# Fitting a minibinder to YdaF

Let's begin with a phenylalanine. It sits on a strand of our target, the ribosomal N-acetyltransferase YdaF, and offers a partner both an aromatic ring to lean on and a backbone to hydrogen-bond with. Facing it is a 76-residue minibinder.

Here is the target: MRTEVDFLARGPRVGIRNFTLEDSEEFITLAAASRALHTPWLFPPTDPAAYATYANRLRTDPTRHGFLVCERSDGRIAGFININNVVEGAFLSGALGYGAFAPAAGRGLMAEGLGLVVRHAFTTLGLHRLEANIQPANAASINLVRRAGFRLEGYSPDFLFLDGAWRDHERWAITEEMTRRGGAGGARETPGARGHDDTTG

And here is the starting binder: MEPEFELAHVVRFPNGNIAIYARPKDPADFPPDDDPFDYSNIMVFVIDPDGKIWSSEDTPQYRAAKRWVRRTFLGE

That phenylalanine is the target's F159. Each candidate makes one or two swaps in the template, our best binder so far. All structures and effects on binding are computed from a model's assessment of the interface, not measured.

## The strands facing the target's A90 and F91

We start on the binder's second strand with N17→D, and predicted binding is much weaker. The asparagine hydrogen-bonds to the backbone of the target's A90; with aspartate, the binder cannot be placed reliably. Aspartate has nearly the same shape, so the likely trouble is its charge or its inability to donate that bond.

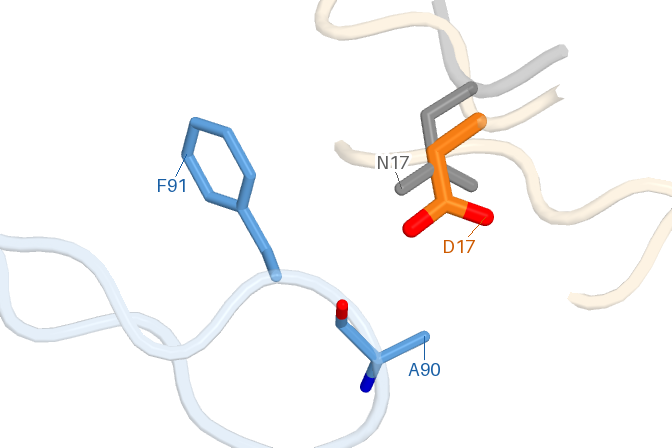
N17→D beside the target's A90 and F91, with the old side chain gray, the new one orange and target residues blue. Throughout, dashed lines are the polar contacts of just the one model drawn; the text follows the consensus of the predictions, so the two can differ.

On the first strand, F13→D is expected to hurt badly. The ring lies against the target's F91 and R129, whereas aspartate keeps only F91 and forms no salt bridge to the arginine. New contacts from the binder's N17 and R23 apparently cannot make up for the lost aromatic surface.

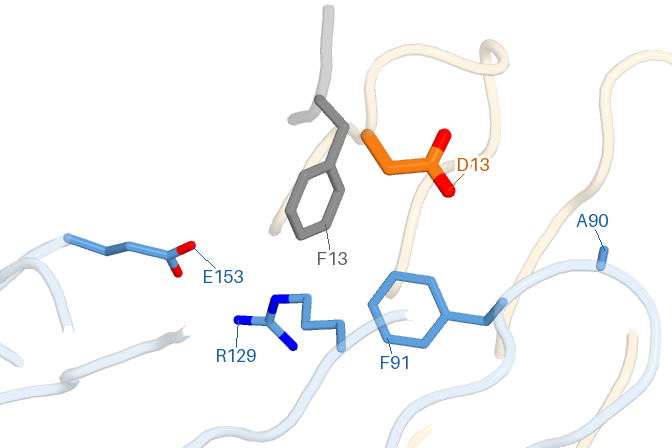
F13→D with the target's A90, F91, R129 and E153.

What about N17→S? Predicted binding is again far weaker, and the model finds no dependable arrangement. Serine can donate a hydrogen bond, but it may be too short to reach the target's A90 backbone.

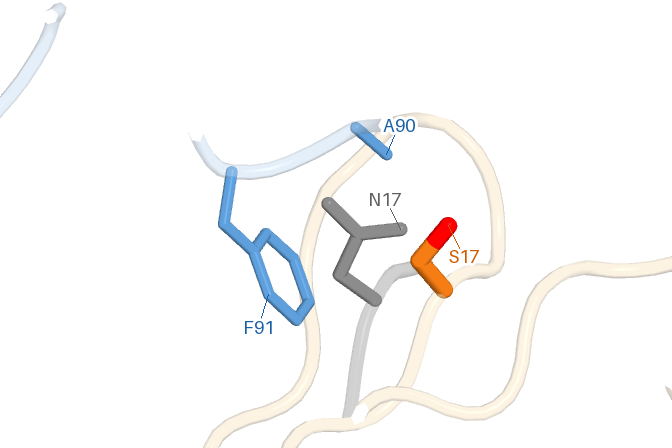
N17→S next to the target's A90 and F91.

With N17→M, predicted binding is weaker. Methionine rests against the target's A90 without the hydrogen bond, and the binder's W54 loses its own contact with A90. Packing seems only a partial substitute for a well-placed amide, so the template keeps N17.

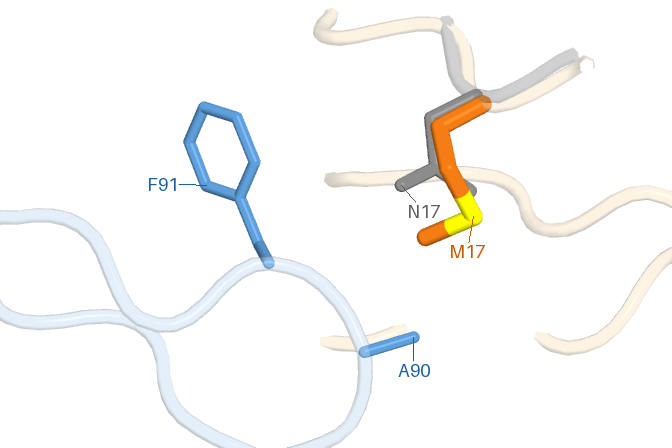
N17→M facing the target's A90 and F91.

## The long loop

Our next candidate pairs two loop swaps, F30→L + F37→N, and is expected to hurt. Leucine holds the target's F161 but lets go of W166. Asparagine keeps the target's L42 and bonds to the F43 backbone, but gives up F80, N82, G97 and Y98. Both swaps shed aromatic packing, and either could be responsible.

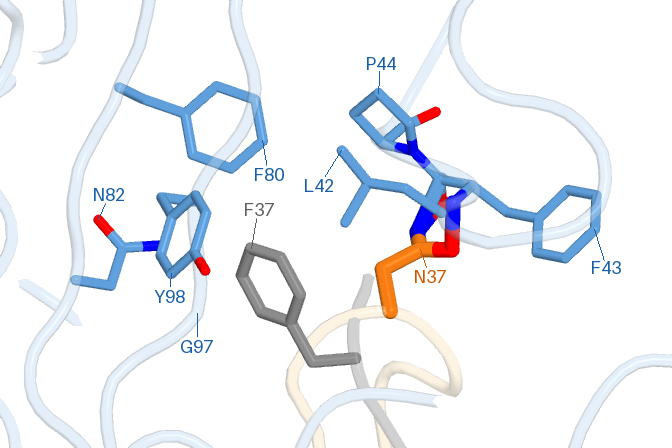
F37→N among the target's L42, F43, F80, N82, G97 and Y98.

## Around the target's F159

Back on the second strand, R23→L makes predicted binding much weaker. Arginine hydrogen-bonds to the target's backbone at D158 and F159 while lying against W166. Leucine has neither the reach nor the donors, which may be why this complex has no trustworthy structure.

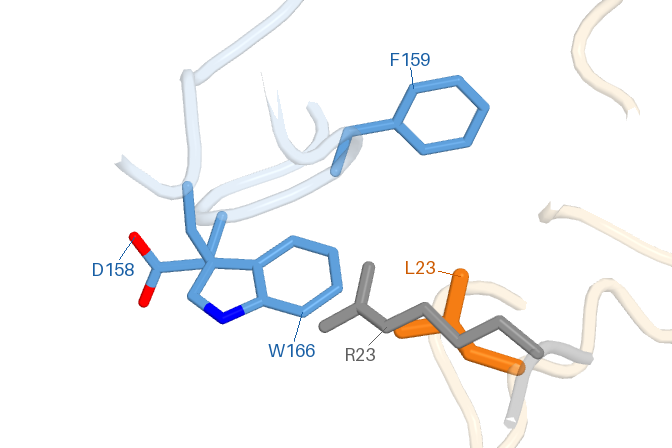
R23→L near the target's D158, F159 and W166.

Its strand neighbor is next: Y21→Q is expected to hurt severely. Tyrosine hydrogen-bonds to the target's E131 and presses against both E131 and F159. With glutamine, the binder's placement becomes uncertain, suggesting that a polar tip alone cannot replace a hydroxyl carried on a rigid ring.

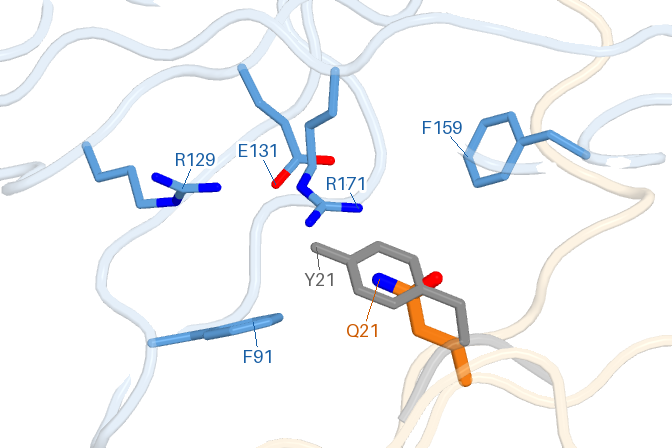
Y21→Q with the target's E131, F159 and R171.

Now take H9→S, on the first strand. Predicted binding is stronger. Histidine touches the target's R171 and hydrogen-bonds to it; serine keeps that bond, adds one to the target's S156 and settles against F159. A small hydroxyl probably fits this spot better, even though the binder's P27 and F37 lose some packing. S9 joins the template.

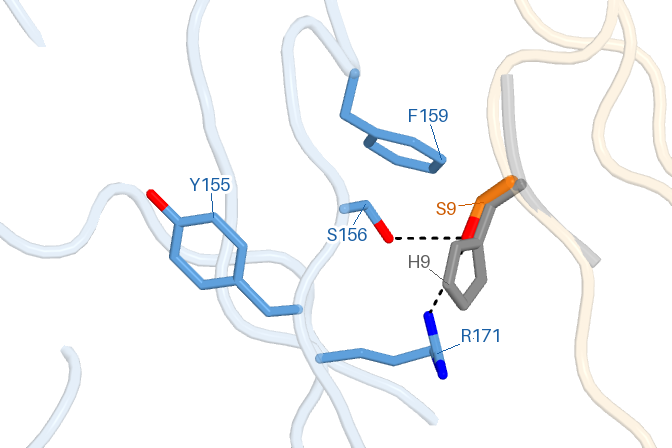
H9→S beside the target's S156, F159 and R171.

From there, S9→W + D34→N gives far weaker predicted binding. Tryptophan touches the target's P157 in place of serine's partners, S156, R171 and F159. In the long loop, asparagine loses the salt bridge to the target's R57 and the contact with T53. Added bulk, lost charge or both could explain the drop.

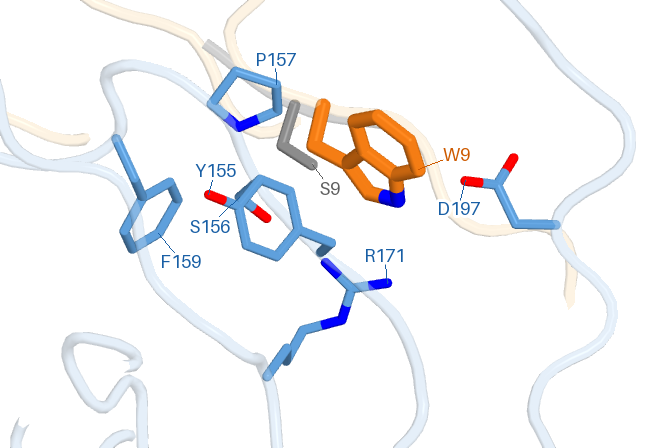
S9→W with the target's S156, P157, F159 and R171.

## The flanking loops and the first strand

The loop swaps F30→W + S56→V are expected to help. Their partners stay the same: the target's F161 and W166 for position 30, and T63 and N85 for position 56. The binder's F13 also picks up the target's E153. A larger ring and a more hydrophobic side chain may cover those surfaces more fully, though we cannot divide the credit. Both go into the template.

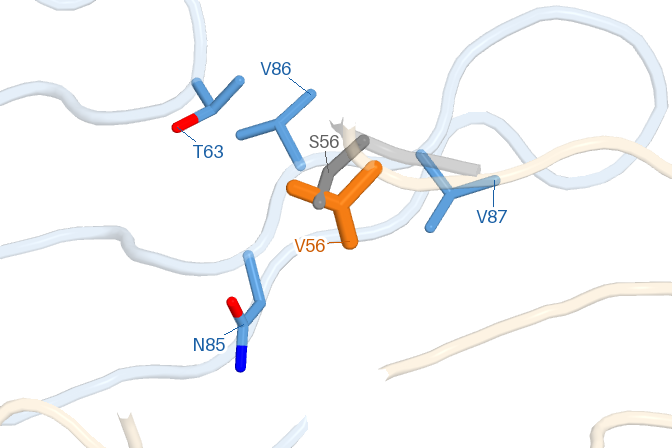
S56→V against the target's T63, N85, V86 and V87.

On the first strand, F13→R leaves predicted binding much weaker, with no reliable docking. The ring's partners are the target's F91, R129 and E153. Arginine might suit E153, but it would bring positive charge close to R129. Since aspartate also fares poorly here, this position seems to prefer an uncharged, flat surface.

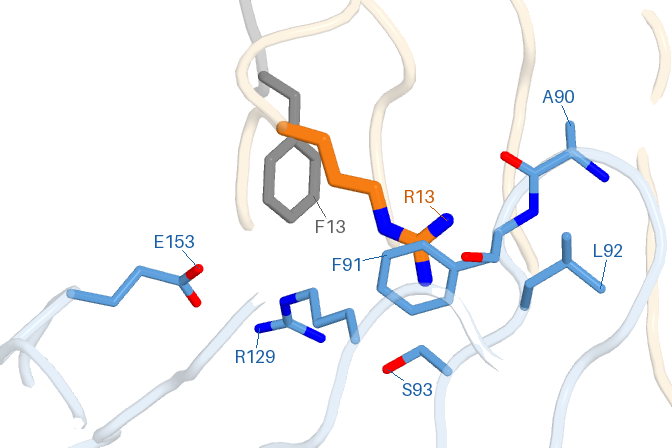
F13→R laid onto the earlier design's pose, near the target's F91, R129 and E153.

## The long loop and its neighbors

Consider D35→Y + D38→K, both in the long loop. The pair is expected to hurt a great deal. In the template, D35 forms a salt bridge with the target's R64 and leans on Y54, while D38 only grazes R64 and N84. The new complex is too uncertain to read, but removing acids and adding lysine beside an arginine is plausibly unfavorable.

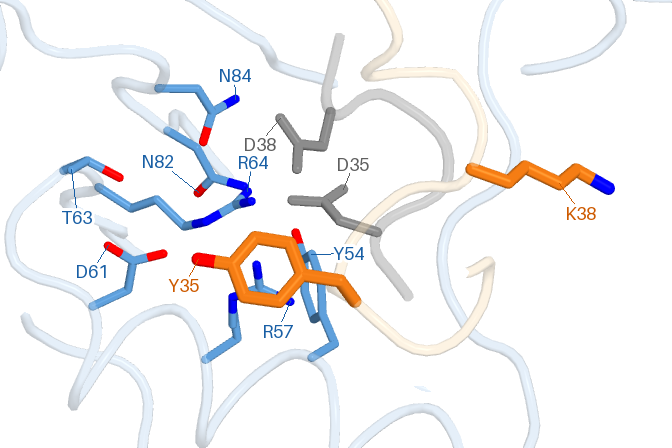
D35→Y + D38→K laid onto the earlier design's pose, with the target's Y54, R64 and N84.

Further along the loop, I42→D sharply weakens predicted binding. Isoleucine nestles against the target's F159 and L160, and with aspartate the model settles on no clear placement. The likely cost is stripping water from a charge against a greasy patch.

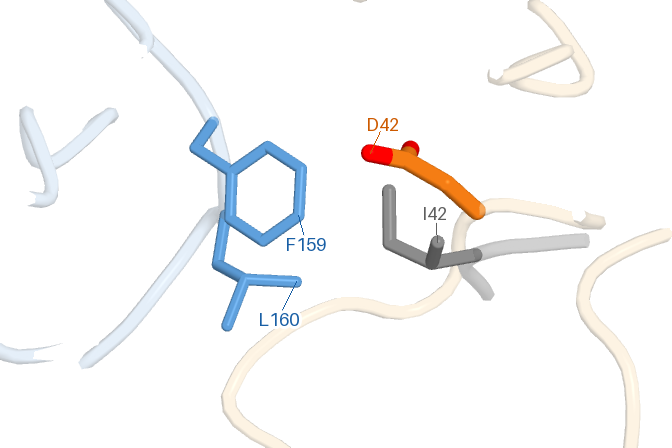
I42→D laid onto the earlier design's pose, beside the target's F159 and L160.

For A8→M + V56→M, predicted binding comes out weaker. On the first strand, M8 keeps the target's F159 and adds W166; in its loop, M56 adds the target's V87 to T63 and N85. But the binder's R23 loses its backbone bonds to the target's D158 and F159, and F13 parts from E153. The extra bulk may displace more valuable interactions.

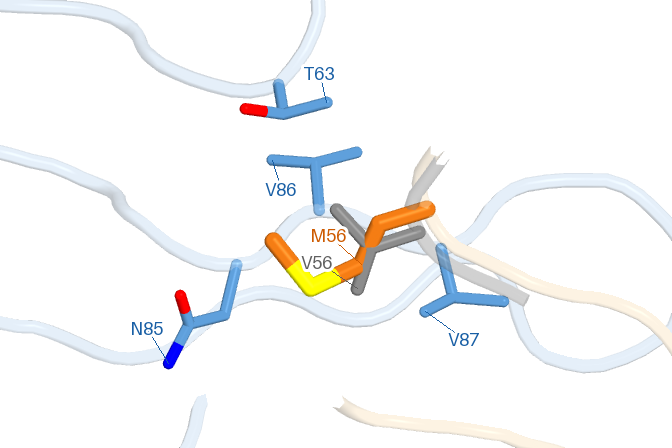
V56→M with the target's T63, N85 and V87.

Returning to the long loop, F37→Y + N41→D is expected to hurt heavily. The template's F37 sits among the target's L42, Y54, F80 and G97, while N41 just brushes L160. The added hydroxyl or the new charge could be unwelcome, but without a credible structure the contacts cannot tell us which.

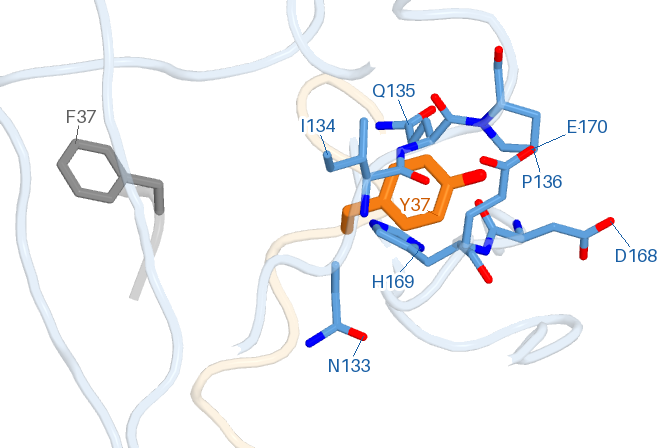
F37→Y laid onto the earlier design's pose, with the target's N133, Q135, D168 and H169.

With F37→M + V56→A, we get weaker predicted binding. Of the ring's target partners, methionine retains only L42, while alanine still touches T63 and N85. The binder's D35 loses its bridge to the target's R64, although D38 gains one to R57. A less well-filled pocket is a reasonable guess, but neither swap is tested alone.

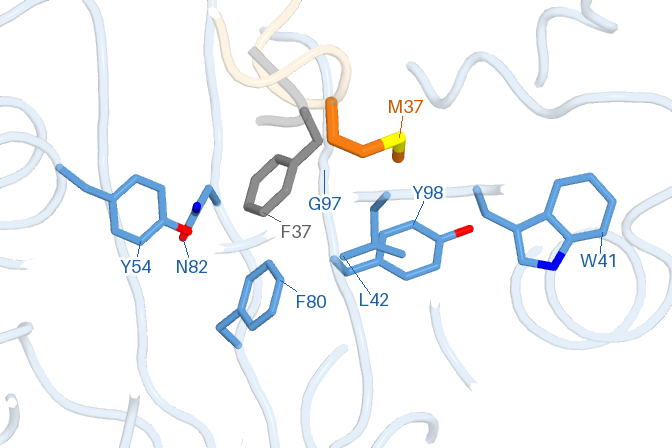
F37→M among the target's L42, Y54, F80 and G97.

## The sheet facing the target's E131

Across the first and second strands, V11→E + Y21→M makes predicted binding far weaker. V11 ordinarily rests on the target's R171, and Y21 on E131 and F159. Glutamate could in principle pair with R171, yet no convincing complex emerges. Methionine's inability to replace the tyrosine's bond to E131 may contribute.

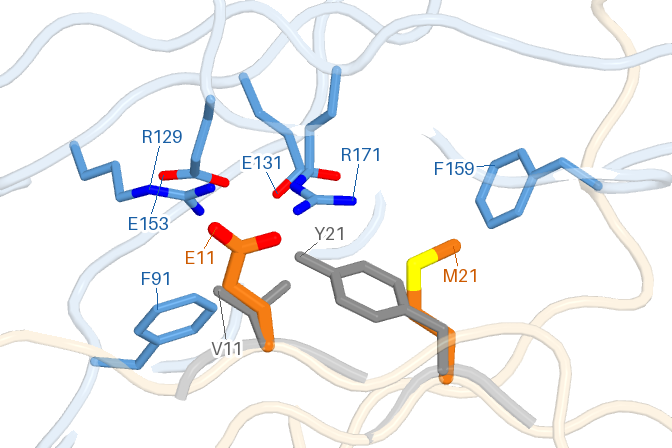
V11→E + Y21→M laid onto the earlier design's pose, near the target's E131, F159 and R171.

The candidate Y21→R + V44→I is expected to hurt greatly. Arginine might seem a natural partner for the target's E131, and isoleucine only modestly enlarges a third-strand valine that touches the target's N85 and V87. Still, the binder's position is unresolved. Losing tyrosine would fit the other results at position 21, though crowding at 44 remains possible.

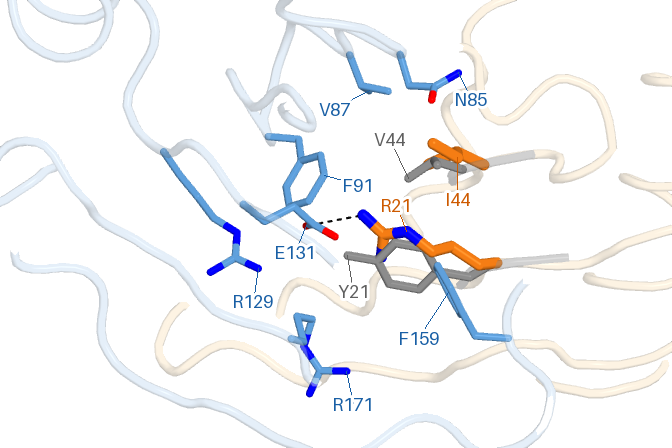
Y21→R + V44→I with the target's N85, V87, E131 and F159.

## The whole interface

The best design carries H9→S + F30→W + S56→V. Its predicted binding is much stronger than the starting binder's, and its interface is modelled with confidence.

Here is its sequence: MEPEFELASVVRFPNGNIAIYARPKDPADWPPDDDPFDYSNIMVFVIDPDGKIWSVEDTPQYRAAKRWVRRTFLGE

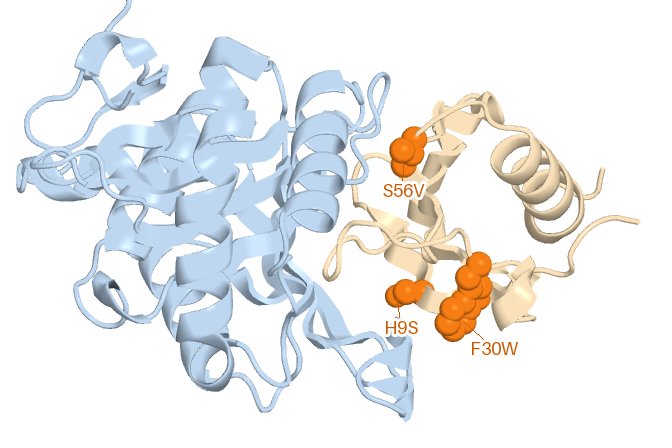
The final complex, with the target pale blue, the binder pale orange and side chains that differ from the start as orange spheres.

So what does YdaF want? On the binder's strands, the predictions favor precisely placed hydrogen bonds: N17 to the target's A90 backbone, Y21 to E131, R23 to the backbone of D158 and F159, and a small S9 to S156.

Around those bonds, they favor hydrophobic cover, with the binder's F13 on the target's F91 and R129, and I42 on F159 and L160. Paired swaps suggest, less directly, tryptophan at binder position 30, phenylalanine at 37, a compact valine at 56, and acids at 34 and 35 facing the target's R57 and R64.

They argue against charge at binder positions 13 and 42, against replacing N17, Y21 or R23 and, more tentatively, against bulk at 8 or 9. In these models, touching more of the target does not pay when established hydrogen bonds are lost along the way.